User: The target is the YopX protein domain-containing protein from Fletchervirus.

Target sequence: MKLDYRVWDDKNKKFYYNENPIDGDVELFTGYIDENGNKIYAGDILEHLTWVEEYMEDEAHEELIYEIVCFDIKDGLYSKLSDGCCGWYFEHFMDDKNNKIKEMWLSGNIHENMNLLKDEE

Starting nanobody, numbered sequentially: QVQLVESGGGLVQAGGSLRLSCAASGSTFSRRSMGWYRQAPGKQRDFLAVIFIAGNIKYADSVKGRFTISRDNAKNTAYLQMNSLKVEDTAVYYCAALGIRGRGNTYWGQGTQVTVSS

Computed backbone of the complex, before any changes:
Amino acid sequence: MKLDYRVWDDKNKKFYYNENPIDGDVELFTGYIDENGNKIYAGDILEHLTWVEEYMEDEAHEELIYEIVCFDIKDGLYSKLSDGCCGWYFEHFMDDKNNKIKEMWLSGNIHENMNLLKDEE
Amino acid sequence: QVQLVESGGGLVQAGGSLRLSCAASGSTFSRRSMGWYRQAPGKQRDFLAVIFIAGNIKYADSVKGRFTISRDNAKNTAYLQMNSLKVEDTAVYYCAALGIRGRGNTYWGQGTQVTVSS
């Protein structure tokens, strides 16, 4: 199978796909494609809704979650939540019974869109 | 410190259409995903639609194909176009500027009444 990756060039504000002319850090394709046909790479930010039961339970509702796609040799492919907590390992997303990846969409990446993770109340 | 005001509700005959607006003020609208919800008397608040900052859209199954969410960041306004209205769509409709879990609060409008008569 063909290796699929990208490299961010911060000087020119662009990605190189399947080449590394700047000797930069490689962001691997995860093997997942969102419902809109976007390939998901390490460093991408995914968005979805989660049901939240508030501490005052009469206001339970959906809230946004942003998850950063991560690769770590020790832990493999996983995500981090917007608050810095551990998210989910990707095998949980691909479980046919859960089907969670179908409700997650590409919203950006760590190089261009870290502002998505801020909330200025 | 986002203030939301819904408008466009009213009385409509079954099969008709309404367009709801949600005007935001006092904060940066473009940095929030916007949702529409509704609540009928004696029922829990139901999710209808969300438009994410990146432009992704999710609909509840009950309204998919009949309702369309959109936003105009220049006007700080979210919209809900409601077509083929049914009596069971009668409810108070709320817009929301969604909070990010663990980071901030969701802001809600005061609601606008939609009544569908047969």

Reply: The structures and outcomes discussed here are a model's predictions, plausible but untested by experiment.

User: What happens on changing the binder's arginine 32 to lysine, isoleucine 53 to proline and glycine 99 to phenylalanine?

Reply: The starting nanobody has no reliable placement on the target, so its contacts are unknown. The variant comes out behind in the prediction. It cannot be placed either, leaving no contacts to explain why. The start remains the working design.

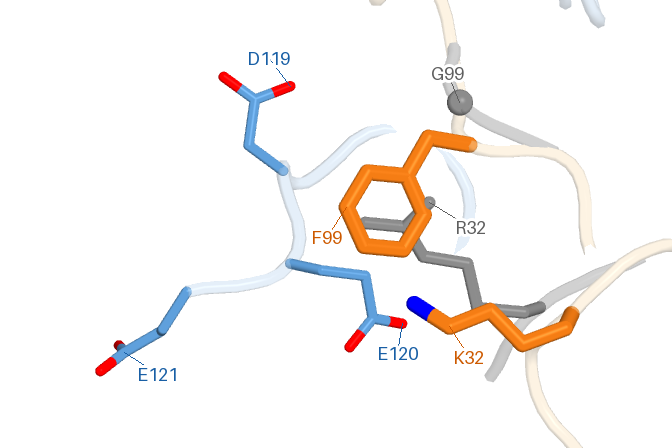
Glycine 99 to phenylalanine and arginine 32 to lysine, with old side chains gray, new ones orange, and target Asp119, Glu120 and Glu121 blue. The close-ups each come from a single predicted structure, whose polar contacts are dashed; the text goes by what most predictions agree on, which may be fewer bonds.

User: What about serine 33 to threonine, alanine 54 to serine and arginine 101 to leucine?

Reply: Again, the old residues have no assignable partners. Predicted affinity increases, and this becomes the working design. In CDR2, Ser54 hydrogen-bonds to target Glu47 and rests against Ser107. In CDR3, Leu101 lies against target Thr50, Glu63 and Ile65 and pairs backbones with Leu64. Thr33, in CDR1, grazes target Leu64 and Tyr66. The CDR2 and CDR3 contacts may settle the binder, though no replacement is tested alone.

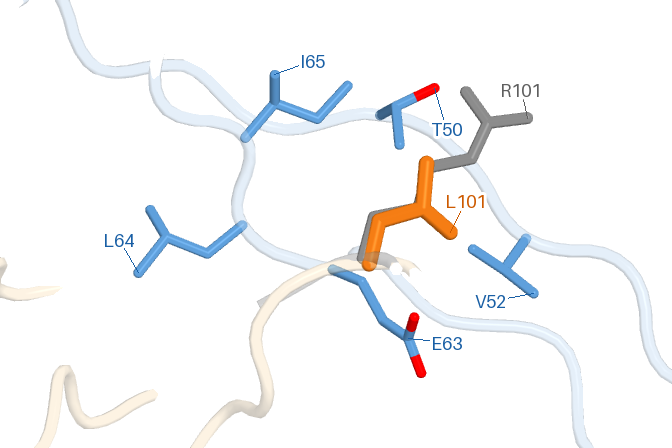
Arginine 101 to leucine, beside target Thr50, Glu63, Leu64 and Ile65.

User: And serine 54 to glycine, asparagine 56 to serine and glycine 104 to lysine?

Reply: Ser54 and Asn56 both hydrogen-bond to target Glu47. Asn56 also bonds to target Asn36 and the Leu106 backbone and touches Trp105, while Gly104's backbone bonds to target Asp119. Predicted affinity decreases sharply. No dependable binding position remains, perhaps because the shortened CDR2 side chains cannot sustain that network.

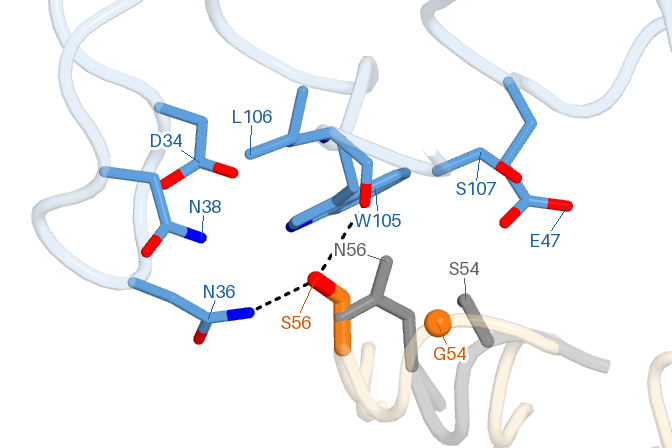
Asparagine 56 to serine and serine 54 to glycine, near target Asn36, Glu47 and Trp105.

User: How do phenylalanine 29, arginine 31 and lysine 58, each changed to histidine, fare?

Reply: Phe29 and Arg31 brush target Glu120; Lys58 forms a salt bridge with target Glu103 and leans on Trp105. Predicted affinity is essentially unchanged, so the working design stays. His29 has no stable partner, His31 still brushes Glu120, and His58 keeps only Trp105, which binder Asn56 stops touching. The salt bridge appears dispensable.

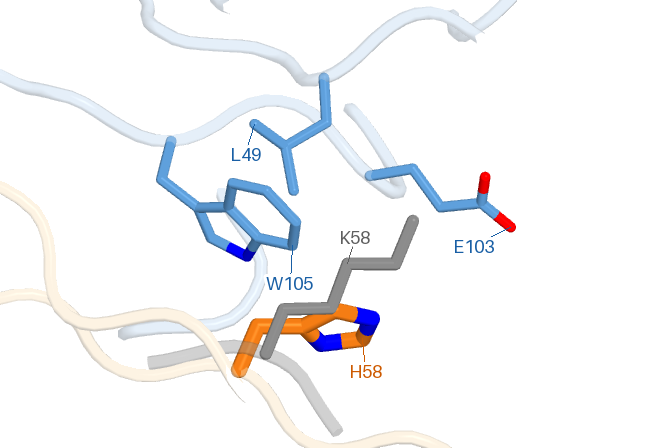
Lysine 58 to histidine, with target Leu49, Glu103 and Trp105.

User: What of arginine 32 to lysine, phenylalanine 52 to tryptophan, asparagine 56 to serine and threonine 106 to serine?

Reply: Arg32 pairs with target Asp119 and bonds to Glu121's backbone. Phe52 nestles among target Glu47, Leu49, Leu64 and Trp105, Asn56 makes its hydrogen bonds, and Thr106 meets target His61. The variant falls far behind in the prediction. Its placement is uncertain; crowding at 52 or lost bonds at 56 could contribute.

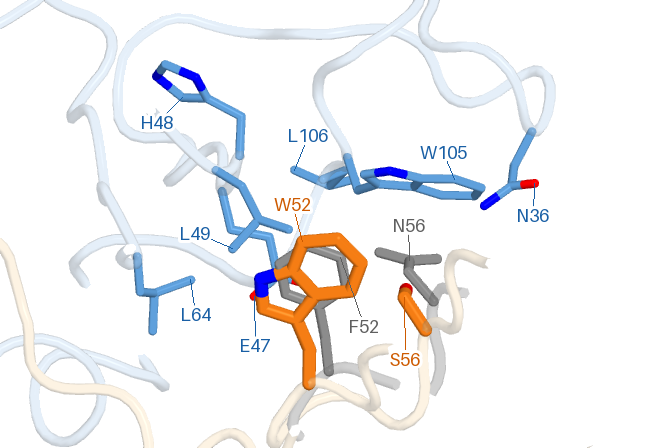
Phenylalanine 52 to tryptophan and asparagine 56 to serine, near target Glu47, Leu49 and Trp105.

User: Suppose we change lysine 58 to arginine, arginine 103 to phenylalanine and threonine 106 to valine?

Reply: Lys58 contacts target Glu103 and Trp105, and Thr106 target His61. The binder's Arg103 hydrogen-bonds to the target backbone at Ser82 and Leu117. There is a large decrease in predicted affinity, with no settled complex. Phenylalanine's side chain cannot donate those bonds, which is one possible cause.

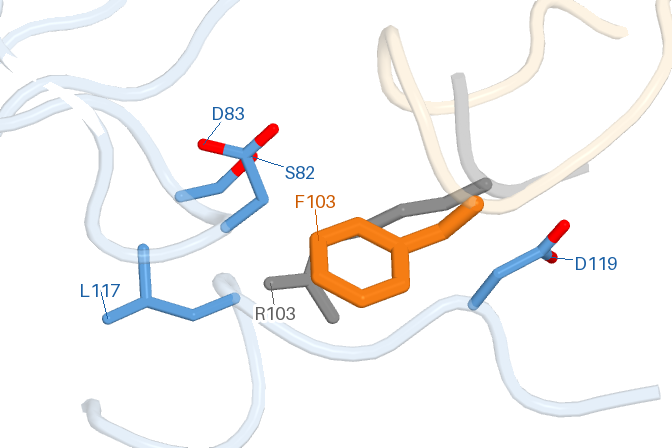
Arginine 103 to phenylalanine, with target Ser82, Leu117 and Asp119.

User: And serine 54 to alanine, leucine 101 to arginine, asparagine 105 to proline and threonine 106 to serine?

Reply: Ser54 bonds to target Glu47, Leu101 lines the target strand around Leu64, Asn105 skims target Asp119 and Thr106 meets target His61. This comes out well behind in the prediction, without a trustworthy placement. Removing Ser54's hydroxyl or constraining CDR3 with proline may be responsible.

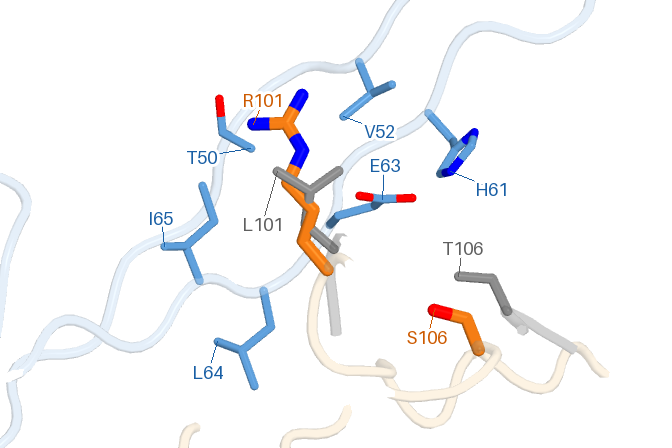
Leucine 101 to arginine and threonine 106 to serine, along target His61, Glu63 and Ile65.

User: What about threonine 33 to tryptophan, serine 54 to histidine, lysine 58 to tyrosine and leucine 101 to tyrosine?

Reply: Their target partners include, respectively, Tyr66 (lightly), Glu47, Trp105 and Ile65. Predicted affinity decreases greatly. New contacts cannot be assigned, but these bulky rings may not fit together against the target's strands.

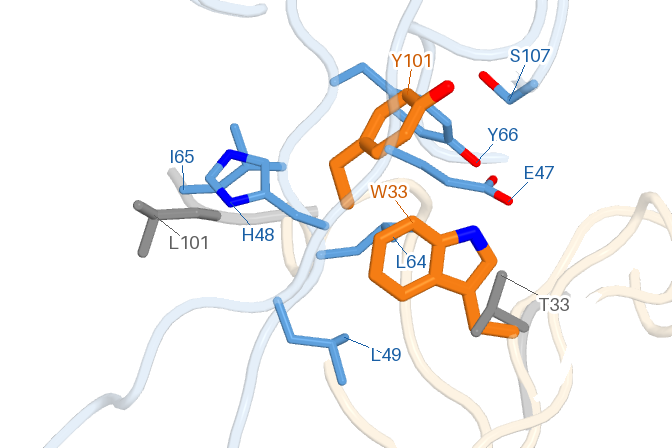
Leucine 101 to tyrosine and threonine 33 to tryptophan, overlaid on the earlier pose near target Leu64, Ile65 and Tyr66.

User: How about phenylalanine 52 to leucine, isoleucine 100 to threonine and leucine 101 to arginine?

Reply: Phe52 covers the patch around target Leu49, Ile100 touches target Leu64, Tyr66 and Leu117, and Leu101 lines the strand. The variant comes out about level in the prediction and is not kept. The binder shifts: Leu52 retains the patch, Thr100 loses Leu117, and Arg101 keeps Ile65 and the Leu64 backbone bond. Some CDR2 contacts disappear, while binder Lys58 gains target Leu49 and binder Leu98 gains target Glu62, possibly compensating. Backbone pairing may matter more at 101 than the side chain.

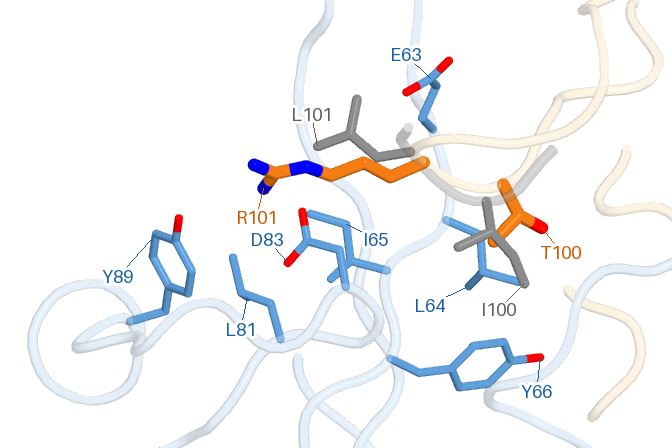
Leucine 101 to arginine and isoleucine 100 to threonine, beside target Leu64, Ile65 and Tyr66.

User: What follows from serine 27 to aspartate, threonine 33 to arginine, leucine 101 to valine and arginine 103 to leucine?

Reply: Ser27 grazes target Glu121, Thr33 and Leu101 adjoin target Leu64, and Arg103 bonds to the target backbone. The prediction puts this variant far behind, with no clear docking position. Extra bulk at 33 and lost hydrogen bonds at 103 are plausible causes.

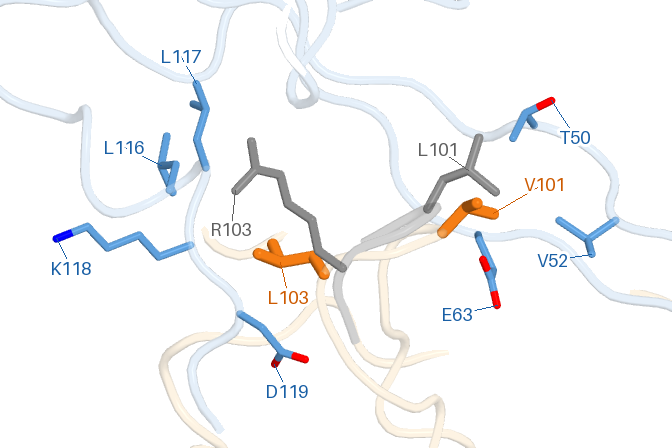
Leucine 101 to valine and arginine 103 to leucine, overlaid on the earlier pose near target Thr50, Glu63 and Leu117.

User: And threonine 28 to tyrosine, threonine 33 to phenylalanine and phenylalanine 52 to lysine?

Reply: Thr28 rests on target Glu121, Thr33 skims target Leu64 and Tyr66, and Phe52 covers its largely hydrophobic patch. Predicted affinity decreases steeply, and the placement becomes unreliable. Burying lysine's charge could be costly despite nearby target Glu47, as could a ring at 33.

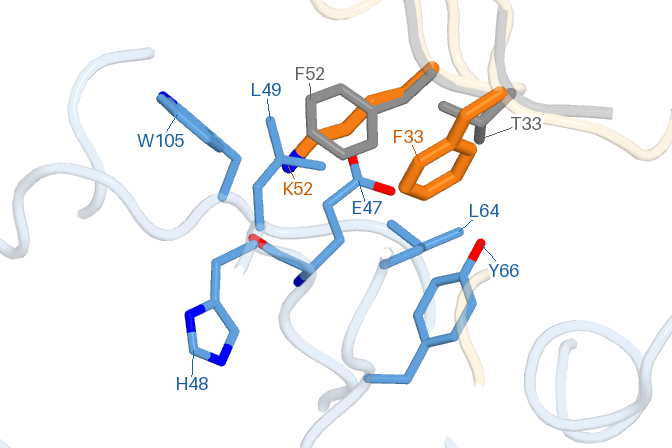
Phenylalanine 52 to lysine and threonine 33 to phenylalanine, overlaid on the earlier pose near target Glu47, Leu49 and Leu64.

User: What about arginine 31 to lysine, methionine 34 to isoleucine, phenylalanine 52 to methionine and glycine 99 to valine?

Reply: Arg31 brushes target Glu120, Met34 has no regular target partner, Phe52 covers its patch, and Gly99 pairs backbones with target Leu64. The variant comes out ahead in the prediction and becomes the working design. Val99 keeps that pairing and adds contact with target Glu63, while binder Arg103 gains a salt bridge to target Asp119 as Gly104 loses its bond there. Positions 31 and 34 behave as before. Met52 retains only target Glu47 and Trp105, and binder Val50 leaves target Leu49. The CDR3 gains may outweigh these losses, especially as valine favors a strand conformation.

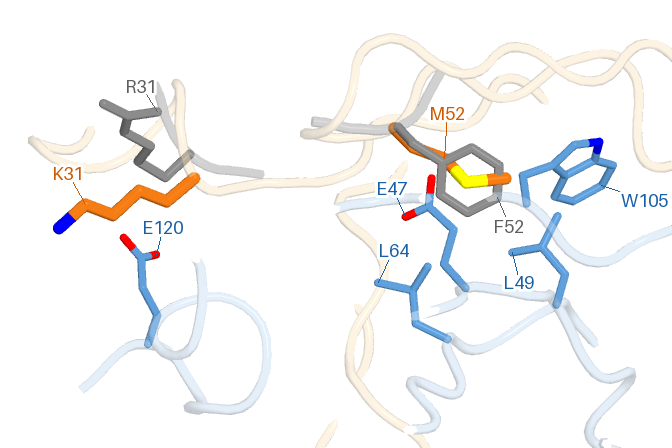
Phenylalanine 52 to methionine and arginine 31 to lysine, with target Glu47, Trp105 and Glu120.

User: How do threonine 28 to isoleucine, lysine 31 to arginine, threonine 33 to serine and valine 99 to glycine fare?

Reply: Thr28 and Lys31 graze target Glu120, Thr33 now sits against target Leu64, and Val99 against target Glu63. Predicted affinity decreases. Arg31 still grazes, Ile28 disengages, Ser33 hardly reaches Leu64, and Gly99 keeps only its backbone bond. Binder Ile53 and Ile100 lose target Leu116 and Leu117 respectively, although Thr106 gains a bond to target Glu63. Branched side chains at 33 and 99 may support snugger packing.

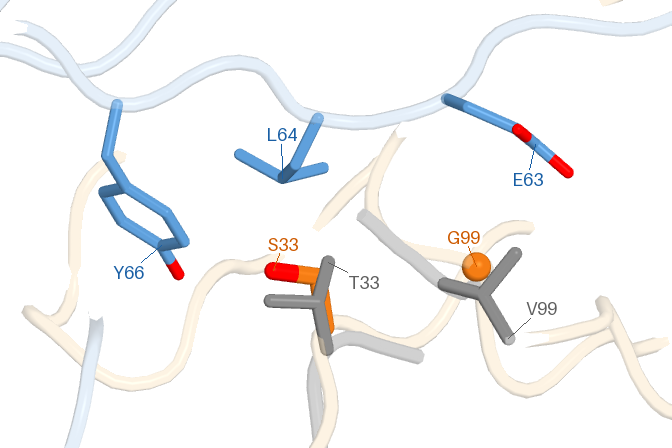
Valine 99 to glycine and threonine 33 to serine, beside target Glu63, Leu64 and Tyr66.

User: And methionine 52 to phenylalanine, isoleucine 53 to valine and asparagine 105 to lysine?

Reply: Met52 touches target Glu47 and Trp105, Ile53 touches target Leu116, and Asn105 has no lasting contact. Predicted affinity increases, making this the working design. Phe52 recovers target Leu49 and Leu64, Val53 keeps Leu116, and Lys105 stays unengaged. The ring's broader coverage is a likely explanation, though it is not isolated.

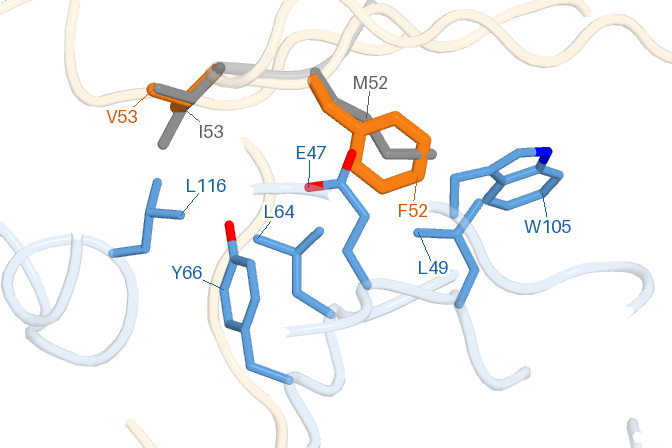
Methionine 52 to phenylalanine and isoleucine 53 to valine, with target Leu49, Leu64, Trp105 and Leu116.

User: What of serine 27 to asparagine, threonine 33 to isoleucine, valine 99 to asparagine and glycine 102 to methionine?

Reply: Ser27 has no consistent partner, Thr33 and Val99 contact target Leu64, and Gly102 skims target Glu63. This variant lands far behind in the prediction. It lacks a reliable placement, perhaps because the replacements at 99 and 102 disturb CDR3's shape.

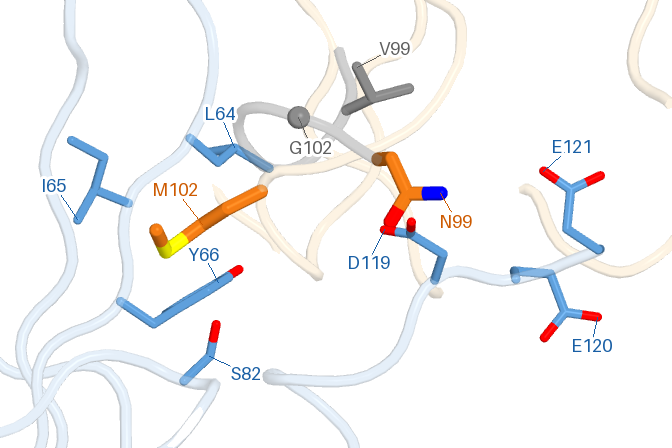
Glycine 102 to methionine and valine 99 to asparagine, overlaid on the earlier pose near target Leu64, Tyr66 and Asp119.

User: Suppose we change phenylalanine 52 to isoleucine, serine 54 to alanine, isoleucine 100 to leucine and glycine 104 to alanine?

Reply: Phe52 and Ile100 both press against target Leu64, Ser54 bonds to target Glu47, and Gly104 brushes target Glu63. Predicted affinity decreases markedly, leaving the complex ill defined. Modest changes in shape may add up, and alanine cannot supply serine's hydrogen bond.

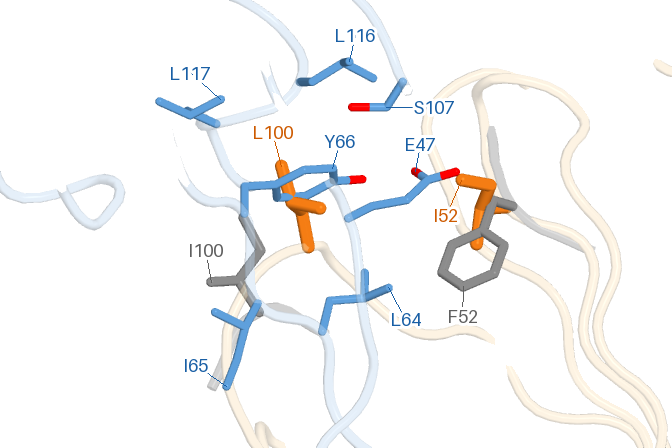
Isoleucine 100 to leucine and phenylalanine 52 to isoleucine, overlaid on the earlier pose near target Leu64, Tyr66 and Leu117.

User: What about serine 54 to alanine, asparagine 56 to arginine, lysine 58 to serine and threonine 106 to serine?

Reply: Ser54 and Asn56 share target Glu47, Lys58 pairs with target Glu103, and Thr106 now hydrogen-bonds to target His61. The prediction leaves this well behind, with no credible placement. Dismantling CDR2's polar network probably contributes.

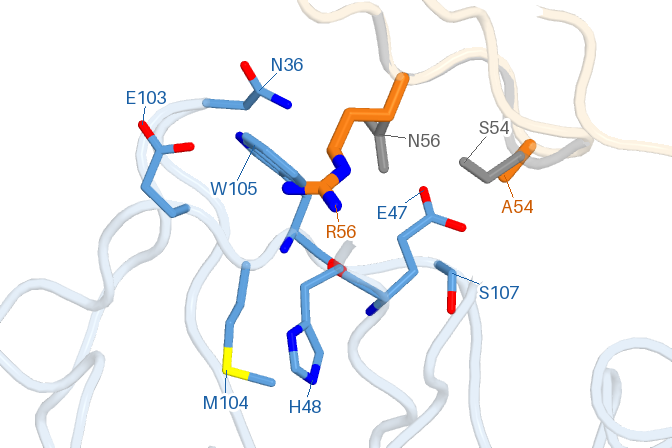
Asparagine 56 to arginine and serine 54 to alanine, overlaid on the earlier pose near target Asn36, Glu47 and Ser107.

User: And serine 27 to aspartate, valine 50 to leucine, phenylalanine 52 to methionine and glycine 102 to alanine?

Reply: Ser27 is unengaged, Val50 and Phe52 share target Leu49, and Gly102 grazes target Glu63. A large decrease in predicted affinity follows, and the binder's position is unresolved. Methionine at 52 is tolerated in an earlier working design, so the other replacements, or the combination, seem likelier causes.

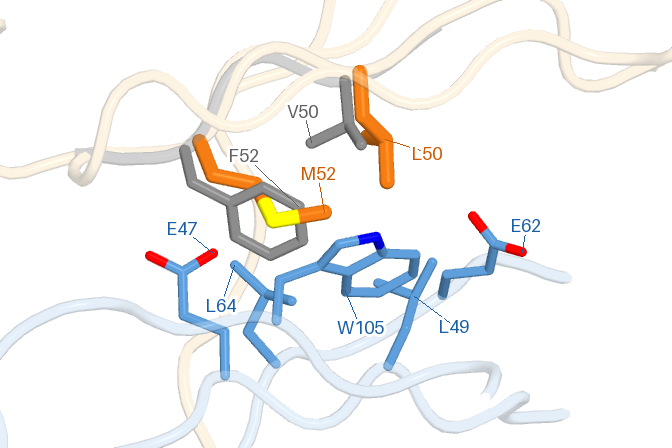
Phenylalanine 52 to methionine and valine 50 to leucine, with target Leu49, Leu64 and Trp105.

User: How about threonine 28 to lysine, threonine 33 to methionine and glycine 102 to lysine?

Reply: Thr28 and Gly102 lightly touch target Glu120 and Glu63 respectively, and Thr33 rests on target Leu64. The variant comes out far behind in the prediction and cannot be placed reliably. Lysines might seem suited to these acidic neighbors, but crowding at 33 or 102 may outweigh any attraction.

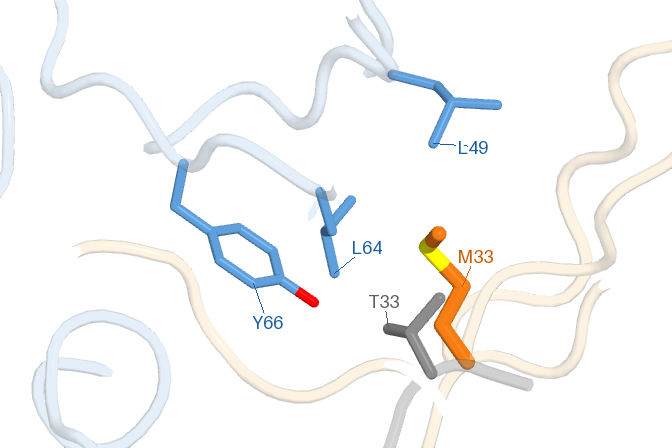
Threonine 33 to methionine, near target Leu49, Leu64 and Tyr66.

User: Which design is best overall?

Reply: The best is the working design carrying Lys31, Thr33, Ile34, Val53, Ser54, Val99, Leu101 and Lys105. It comes out far ahead of the start in the prediction, with moderate confidence in its interface.

Its sequence: QVQLVESGGGLVQAGGSLRLSCAASGSTFSKRTIGWYRQAPGKQRDFLAVIFVSGNIKYADSVKGRFTISRDNAKNTAYLQMNSLKVEDTAVYYCAALVILGRGKTYWGQGTQVTVSS

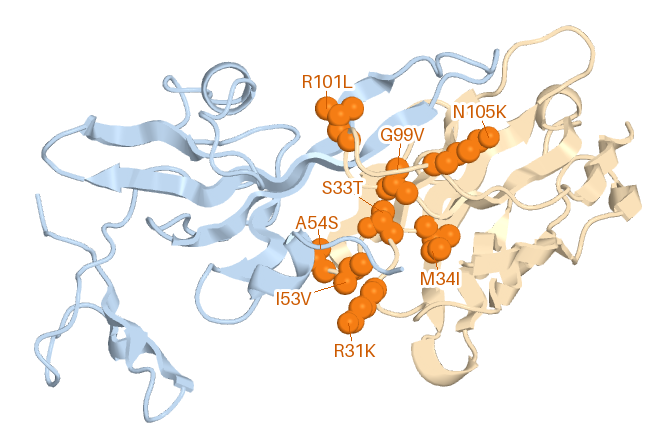
The whole final complex, with the target pale blue, the binder pale orange and side chains differing from the start as orange spheres.

User: What does this target want from a binder?

Reply: The predictions favor a CDR3 that pairs backbones with target Leu64 through positions 99 and 101, with Val99, Ile100 and Leu101 supplying hydrophobic packing. Nearby, binder Arg103 and Thr106 add hydrogen bonds, and framework Tyr37, Phe47 and Trp108 meet the target's His61 and Glu62 stretch.

In CDR2, they favor a hydrophobic residue at 52, probably phenylalanine, although leucine and methionine are tolerated in some combinations. Small, polar Ser54 and Asn56 engage target Glu47, while Lys58's salt bridge looks optional.

They discourage anything larger than threonine at 33, replacing the glycines at 102 and 104, and giving up Ser54, Asn56, Arg103 or Thr106. Every variant doing so falls far behind in the prediction, but each carries several replacements, so these individual preferences remain inferences.